Designing an antibody against a plant RRM domain

The most distinctive residue at this site is the target's very last one, a phenylalanine that ends the chain beside a beta sheet. The target is an RNA recognition motif (RRM) domain-containing protein from rosids, possibly just one domain of it, and the binder is an antibody Fv.

Target: MPPSAPIAAPSSYVPVQNVKDNPPCNTLFIGNLGENINEEELRSLLSAQPGFKQMKILRQERHTVCFIEFEDVNSATNVHHNLQGAVIPSSGSVGMRIQYPF

Starting design: VH: QVQLVQSGAEVKKPGSSVKVSCEASGVSLNNGAISWVRQAPGQGLEWMGGILPVLDTTNYAQKFQGRVTITADGLTSTVYMELSRLRSEDTAVYFCARKPVTEGELIPGFDIWGQGTMVTVSA VL: DIQMTQSPSSLSASVGDRVTITCRASQSIYSYLNWYQQKPGKAPSLLIFSASSLHSGVPSRFSGSGSGTDFTLTISSLQPEDFATYYCQQGMNEPYTFGQGTKVEIK

A model of the two together, with the target as the first chain:
Amino acid sequence: MPPSAPIAAPSSYVPVQNVKDNPPCNTLFIGNLGENINEEELRSLLSAQPGFKQMKILRQERHTVCFIEFEDVNSATNVHHNLQGAVIPSSGSVGMRIQYPF
Amino acid sequence: QVQLVQSGAEVKKPGSSVKVSCEASGVSLNNGAISWVRQAPGQGLEWMGGILPVLDTTNYAQKFQGRVTITADGLTSTVYMELSRLRSEDTAVYFCARKPVTEGELIPGFDIWGQGTMVTVSA
Amino acid sequence: DIQMTQSPSSLSASVGDRVTITCRASQSIYSYLNWYQQKPGKAPSLLIFSASSLHSGVPSRFSGSGSGTDFTLTISSLQPEDFATYYCQQGMNEPYTFGQGTKVEIK
């Protein structure tokens, strides 16, 4: 039985309340990333998701955000559901806010 | 300060195509999605589709799938909407509008609109 | 498609009146509803997003309420510059649909 890898999986989950969102599509926006988020850690997690096509990480003044495209809507919807509120270790104790950008 | 400036009015014949431009200033095209919304004379608003320029990915209303093409040019900070096989029912004012990212959160409303471009389709 | 039905289609009111416009969705849209104001010959402008969030720069006489299927835009004291057509818009499912509009005329 292979050992469980401590990999690009989230360290925990935090409920995300009052998500203001758009309908499902093949693209995601990710916000609520900690000020000190490690871009390689984020990229490792997201690029490993099934159906991953491309992503861009944008550093803004006090925020880091991410836009991701998947091959299809189902792939994006799975990530939207499965990683909602996920805490990335370098993000501290904040959970990702995942929204559809359209 | 933040503006979307559209190209001028157009008169087109049925069966032709029109391409309307929407130039952004005071804001990066990478900062959210740009949509196209039209309004026929005396009527309400109809969403056509949008583009997320940072990823060059589009999303079209099914009604317009196959007739509308939305593209972005990051060098000129301009988004384009092309509508093909025009009919008289396509006579409308065409607006571009954006959904912004503000303080790390996507705001799900169109906060900035272009001034509109009248497209008239007549034989 | 989610149908958005506004009521009334038009109204006339006096300066200082409290004006209420309603919007009903054909299915629950939770709080994913926006309100826009459009003056003749102009682009729409955002008033309210997410049912009750007042957009920056919008006068406090505008307020929004509701959730689920029933939503209300209120103008607490109508001003002459509020002559316009008002649209609700659901932001939950594509295609984003707008209400048919409510024309507000000042007596």
């Amino acid at each position: 039985m292979p050992p469980s890898a401590p990999i690009a999986a989230p360290s925990s989950y935090v409920p995300v309340q009052n998500v203001k969102d758009n309908p499902p599509c093949n693209t995601l926006f990710i916000g609520n990333l900690g000020e000190n988020i490690n871009e390689e850690e984020l990229r490792s997690l997201l690029s490993a998701q099934p159906g991953f096509k491309q992503m861009k990480i944008l550093r803004q003044e006090r925020h880091t955000v991410c836009f991701i495209e998947f091959e299809d809507v189902n792939s994006a919807t799975n990530v939207h559901h499965n990683l909602q509120g996920a805490v990335i270790p370098s993000s501290g104790s904040v959970g990702m806010r995942i929204q559809y950008p359209f | 300060q933040v503006q979307l400036v559209q190209s001028g009015a157009e008169v087109k014949k049925p069966g032709s195509s029109v391409k309307v431009s929407c130039e952004a200033s005071g804001v990066s095209l990478n900062n959210g999605a740009i949509s196209w919304v039209r309004q026929a004379p005396g009527q309400g608003l109809e969403w056509m589709g949008g583009i997320l320029p940072v990823l060059d990915t589009t999303n079209y209303a099914q009604k317009f799938q196959g007739r509308v093409t939305i593209t972005a040019d990051g060098l000129t900070s301009t988004v384009y909407m092309e509508l093909s096989r025009l009919r008289s029912e396509d006579t409308a004012v065409y607006f571009c509008a954006r959904k912004p990212v503000t303080e790390g959160e996507l705001i799900p409303g169109f906060d900035i609109w272009g001034q509109g471009t009248m497209v008239t389709v007549s034989a | 498609d989610i149908q958005m039905t506004q009521s009334p289609s038009s109204l006339s009111a006096s300066v200082g009146d409290r004006v209420t416009i309603t919007c009903r969705a054909s299915q629950s849209i939770y709080s994913y509803l926006n309100w826009y104001q459009q003056k003749p010959g102009k682009a729409p402008s955002l008033l309210i997003f997410s049912a009750s969030s007042l957009h920056s720069g919008v006068p406090s006489r505008f307020s929004g309420s509701g959730s689920g299927t029933d939503f209300t835009l209120t103008i607490s004291s109508l001003q002459p510059e509020d002559f316009a057509t008002y649209y609700c818009q659901q932001g939950m499912n594509e295609p984003y649909t707008f209400g048919q509009g409510t024309k507000v005329e000042i007596k």

All structures and binding outcomes here come from computer prediction, not measurement. Binder residues are marked HC (heavy chain) or LC (light chain), and unmarked residues belong to the target. Numbering is sequential along each chain.

Variant 1. We begin with HC Leu55His, HC Leu106Trp and LC Asn93Phe. In CDR-H2, HC Leu55 lies against the Gln54–Lys56 strand, Phe67 and Ile68. In CDR-H3, HC Leu106 touches Phe29 and Pro101, while LC Asn93 grazes Pro23. What these changes do to predicted binding is weaken it sharply. The histidine trades a backbone hydrogen bond to Gln54 for bonds to Phe67 and Ile68, the tryptophan loses one to Gln99, and the phenylalanine finds no steady partner. The larger rings may fit poorly, but no single change can be blamed.

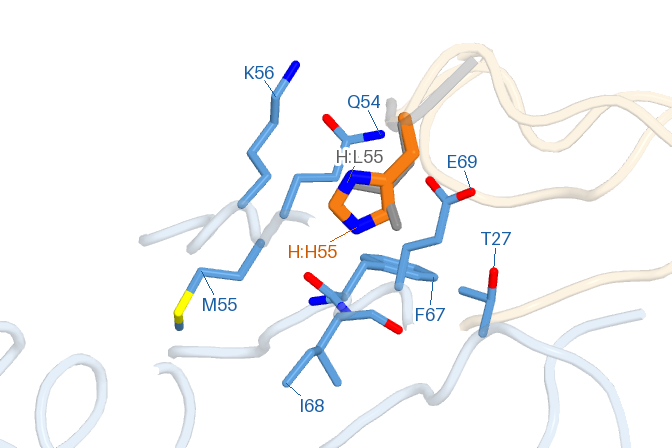
HC Leu55His beside Gln54, Lys56 and Phe67, with the old side chain gray, the new one orange and target residues blue. In every panel, a dashed line is a polar contact in that particular model; the discussion ignores those that don't recur across predictions.

Variant 2. Next come HC Leu55Ala, HC Leu106Gln and LC Tyr96Gly, replacing the same leucines and a tyrosine that touches Pro23 and hydrogen-bonds to the Phe102 backbone. With these changes, predicted binding weakens greatly. No reliable pose emerges, plausibly because so much nonpolar surface disappears at once.

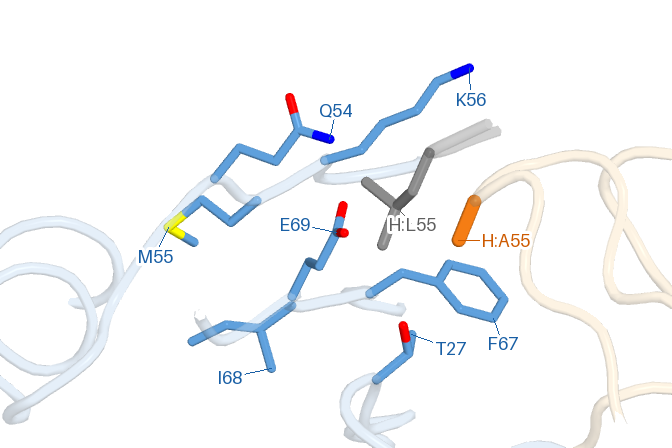
HC Leu55Ala near Gln54, Met55, Lys56 and Phe67.

Variant 3. HC Gly50Leu, HC Leu55His and HC Asn59His all fall in CDR-H2, where the glycine skims Phe102, the leucine covers the strands and the asparagine rests on Phe102. Carrying them, the binder forms a predicted interaction weaker than that of the best design so far. HC Leu50 and HC His59 both meet Phe102, and HC His55 hydrogen-bonds to Glu69. However, the pose shifts and HC Leu106 leaves Phe29, so the new contacts may come at the expense of overall fit.

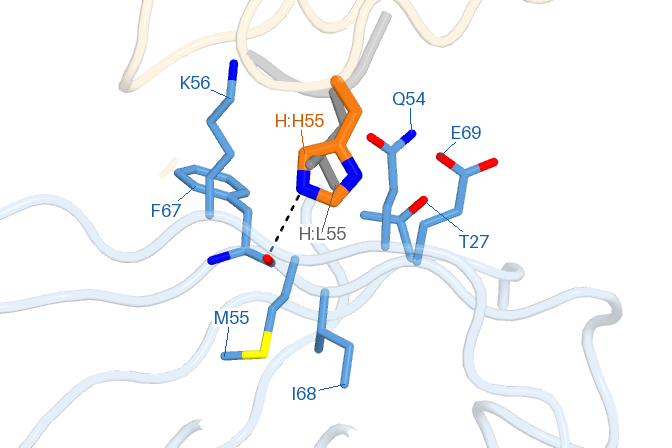
HC Leu55His among Gln54, Phe67, Ile68 and Glu69.

Variant 4. LC Tyr32Phe removes the hydroxyl from a CDR-L1 ring that leans on Asp21. What it does to modelled binding is leave it about as is, and the tyrosine stays. The phenylalanine lies along Asp21, Asn22 and Pro23, suggesting that the ring alone suffices in this design.

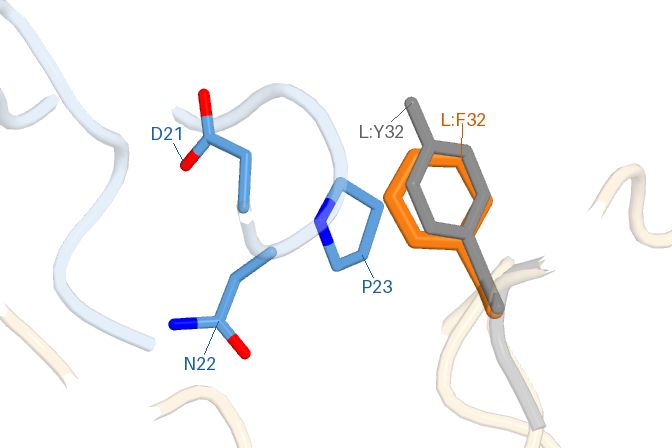
LC Tyr32Phe beside Asp21, Asn22 and Pro23, with the old binder laid onto the new pose.

Variant 5. HC Val101Leu lengthens a CDR-H3 side chain that touches Phe29. With this change, predicted binding improves, giving a new best design so far. The leucine settles against Phe67 and Pro101, and nearby HC Glu103 gains a salt bridge to Arg97 and a hydrogen bond to the Asn32 backbone. One extra carbon probably lets the side chain span the nonpolar patch between the sheet and the target's tail.

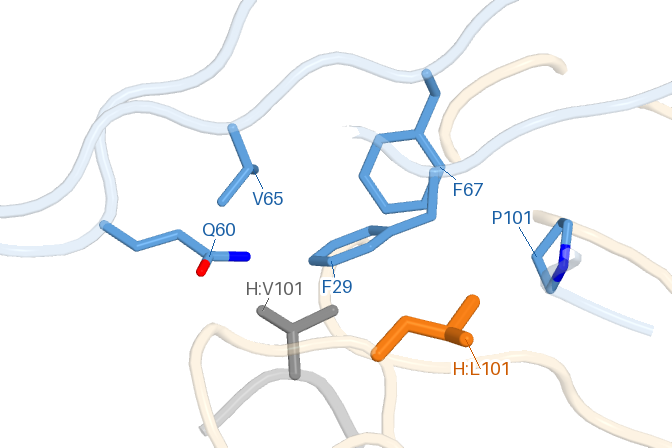
HC Val101Leu among Phe29, Phe67 and Pro101.

Variant 6. HC Lys99His replaces a CDR-H3 lysine that hydrogen-bonds to Asn22. Carrying it, the binder is expected to hold the target far more weakly than the best design so far. Histidine only brushes Asn22, Pro101 and Phe102, and HC Leu101 loses its hold on Phe67 and Pro101. Lysine's reach and positive charge likely matter this close to the target's C-terminus.

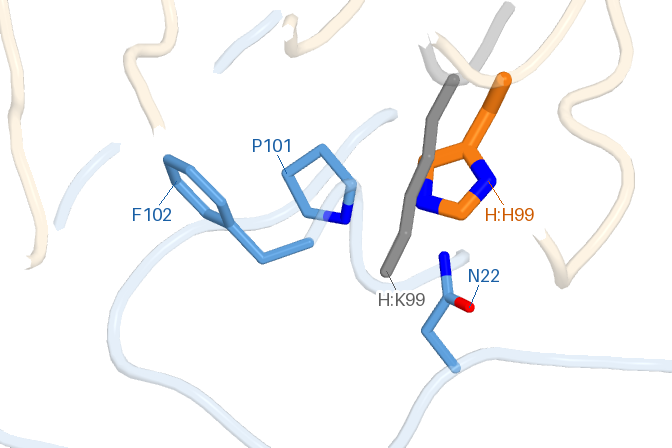
HC Lys99His near Asn22, Pro101 and Phe102.

Variant 7. This variant combines HC Thr102Ile, LC Tyr32Ile and LC Ser53Asp. The threonine touches Gln60, the tyrosine now rests on Asn22 and Pro23, and the serine grazes Lys20. What the trio does to predicted binding is weaken it. The aspartate makes a salt bridge with Lys20, but neither isoleucine finds a firm contact, and HC Leu101 slips off its patch. The new charge pair apparently cannot repay the lost packing.

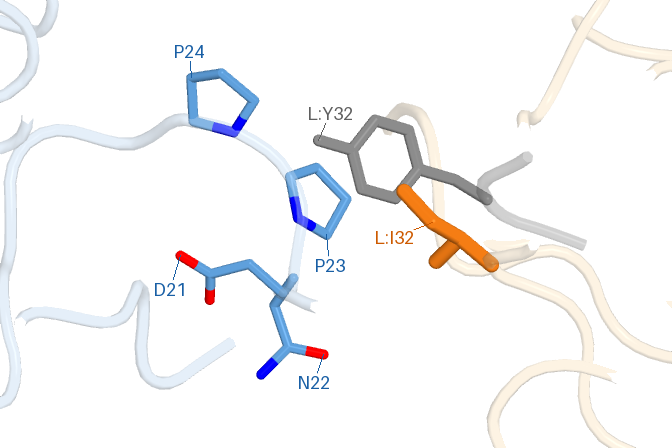
LC Tyr32Ile beside Asp21, Asn22 and Pro23.

Variant 8. HC Leu55Ser, HC Leu106Ile and LC Tyr32His alter the residues covering the Gln54 strand, Phe29 and Gln99, and Asn22 and Pro23, respectively. With them, computed binding falls steeply. The serine has no steady contact, the isoleucine keeps Gln99 but loses Phe29, and the histidine only skims its loop. Thinner packing across the site is the likely cause.

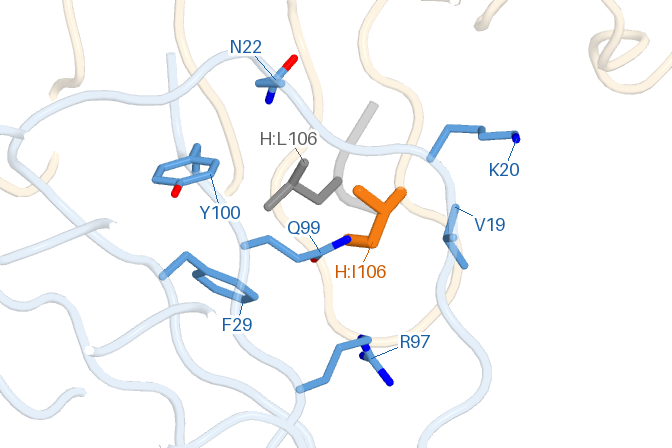
HC Leu106Ile near Phe29, Arg97 and Gln99.

Variant 9. Here the changes are HC Leu52Trp, HC Lys99Thr and HC Leu101Trp. Both leucines touch Phe67, and the lysine bonds to Asn22. Carrying these, the binder forms a much weaker predicted interaction than the best design so far. No dependable pose results. The tryptophans may crowd Phe67, and threonine lacks lysine's reach, but their effects cannot be separated.

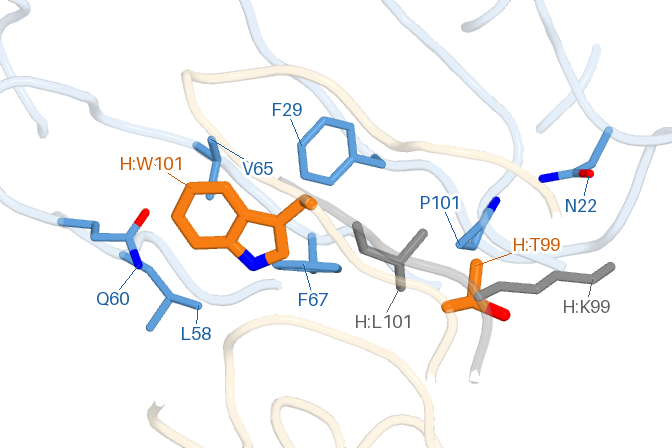
HC Leu101Trp and HC Lys99Thr near Asn22, Phe67 and Pro101.

Variant 10. HC Asn30Asp, LC Gly91Lys and LC Met92Leu replace residues with only glancing contacts, the first to Leu58 and Phe67, the CDR-L3 pair to Pro23. What they do to predicted binding is strengthen it, and all three are kept. HC Asp30 meets Leu58, LC Leu92 sits on Pro23, and LC Lys91 hydrogen-bonds to the Phe102 backbone. HC Lys99 switches from Asn22 to the Pro101 backbone. A second lysine may suit the negatively charged chain end, though the gain belongs to the set.

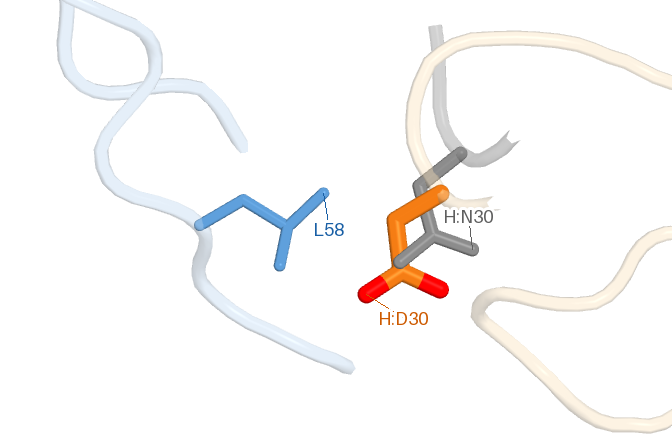
HC Asn30Asp beside Leu58.

Variant 11. HC Leu52Tyr puts a ring in place of a leucine resting on Phe102. With it, modelled binding weakens markedly. The tyrosine touches Thr27 and Phe67 as well as Phe102, so the contacts do not explain the drop. A rigid ring may simply sit badly between the target's phenylalanines.

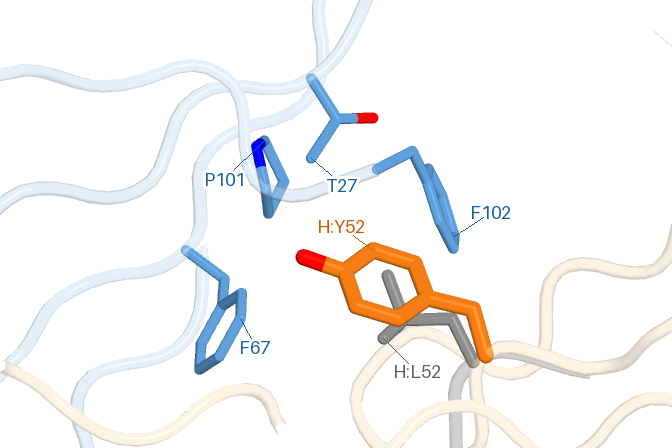
HC Leu52Tyr among Thr27, Phe67 and Phe102.

Variant 12. HC Leu52His, HC Leu55Ser and LC Lys91Val replace the leucine on Phe102, the leucine on the Gln54 strand and the lysine bonded to the chain end. Carrying them, the binder is predicted to bind far less well than the best design so far. Its pose is uncertain, perhaps because nonpolar packing and a polar anchor go together.

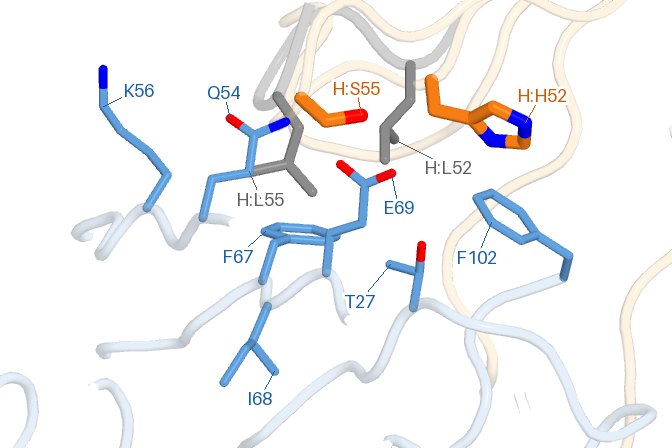
HC Leu55Ser and HC Leu52His near Gln54, Phe67 and Phe102, with the variant laid onto the earlier design's pose.

Variant 13. HC Leu55His now comes alone, replacing the leucine against Gln54, Met55, Lys56 and Phe67. What it does to predicted binding is weaken it. Histidine keeps the backbone hydrogen bond to Gln54 but loses Lys56. Together with the alanine and serine variants, this suggests that the spot prefers a sizeable aliphatic side chain.

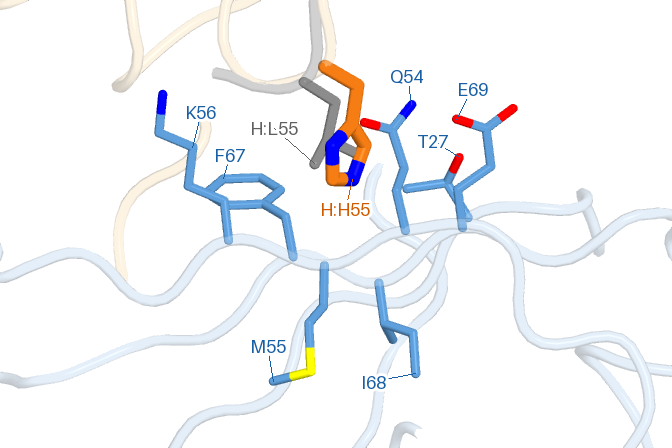
HC Leu55His against Gln54, Met55, Lys56 and Phe67.

Variant 14. This one brings HC Pro108Ile, LC Tyr30Gly and LC Glu94Pro. The proline only brushes Asn22 and Phe102, and the other two have no steady target contact. With these changes, predicted binding improves, and they are carried forward. None of the new residues holds the target directly, but LC Tyr32 gains a hydrogen bond to the Asp21 backbone and LC Lys91 gains one to Asn22. Changed loop shape or flexibility may position these neighbors better.

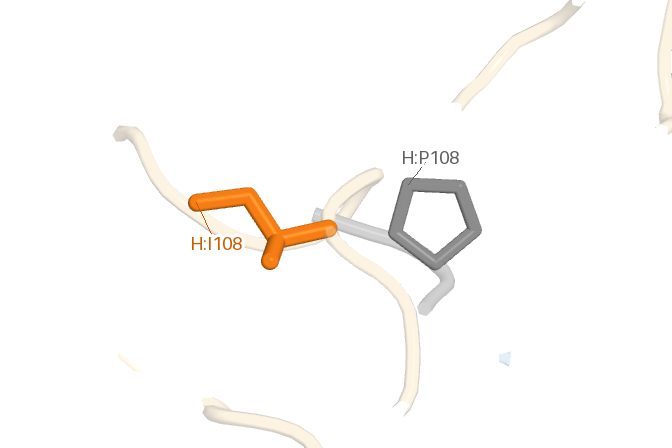
HC Pro108Ile, with the old binder laid onto the new pose and no target residue close enough to draw.

Variant 15. HC Asp30Asn restores the original CDR-H1 residue where aspartate touches Leu58. Carrying it, the binder forms a predicted interaction that roughly matches that of the best design so far, so the aspartate stays. Asparagine touches Leu58 too. Charge seems unimportant here, hinting that the LC changes drove the gain in variant 10.

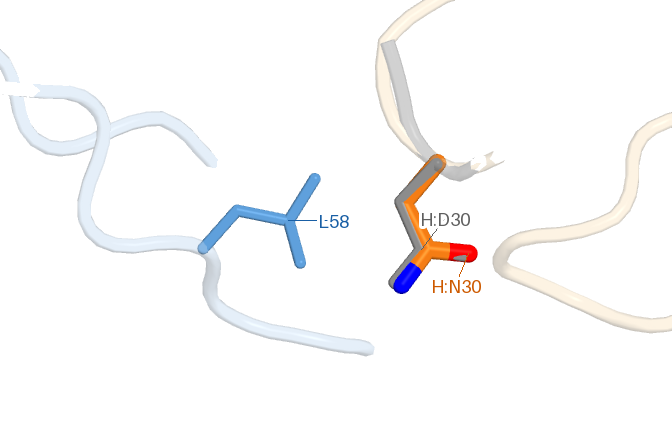
HC Asp30Asn beside Leu58.

The best design overall is variant 14, with a confidently modelled interface and far better predicted binding than the start. It carries HC Asn30Asp, HC Val101Leu, HC Pro108Ile, LC Tyr30Gly, LC Gly91Lys, LC Met92Leu and LC Glu94Pro.

Final design: VH: QVQLVQSGAEVKKPGSSVKVSCEASGVSLDNGAISWVRQAPGQGLEWMGGILPVLDTTNYAQKFQGRVTITADGLTSTVYMELSRLRSEDTAVYFCARKPLTEGELIIGFDIWGQGTMVTVSA VL: DIQMTQSPSSLSASVGDRVTITCRASQSIGSYLNWYQQKPGKAPSLLIFSASSLHSGVPSRFSGSGSGTDFTLTISSLQPEDFATYYCQQKLNPPYTFGQGTKVEIK

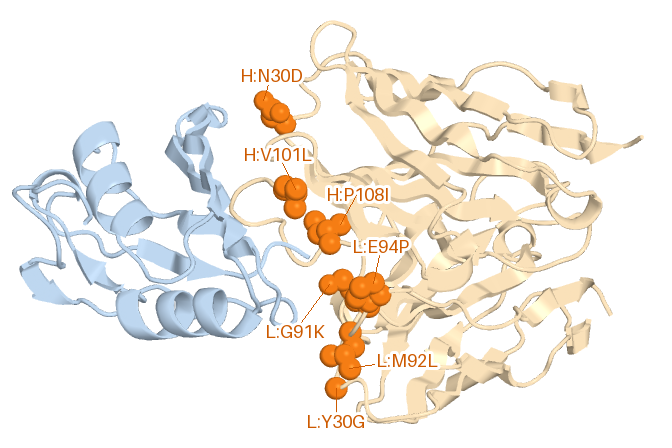
The final complex, with the target pale blue, the binder pale orange and side chains that differ from the start as orange spheres.

So what does this target want? The predictions favor medium-sized aliphatic side chains over its sheet and tail: HC Leu52 on Phe67 and Phe102, HC Leu55 along the Gln54 strand, and HC Leu101 between Phe67 and Pro101. HC Leu106 covers Phe29, though it is never changed alone. They also favor long, positive side chains near the chain end, with HC Lys99 and LC Lys91 bonding to the Pro101 and Phe102 backbone. Along Asp21–Pro23, the favored arrangement is tyrosine or phenylalanine at LC 32, with LC Leu92 alongside.

The predictions argue against rings at HC 52, histidine or small residues at HC 55, and giving up HC Lys99. An added salt bridge or extra contact is no assurance of stronger predicted binding, especially when it comes with a loss of the leucine packing.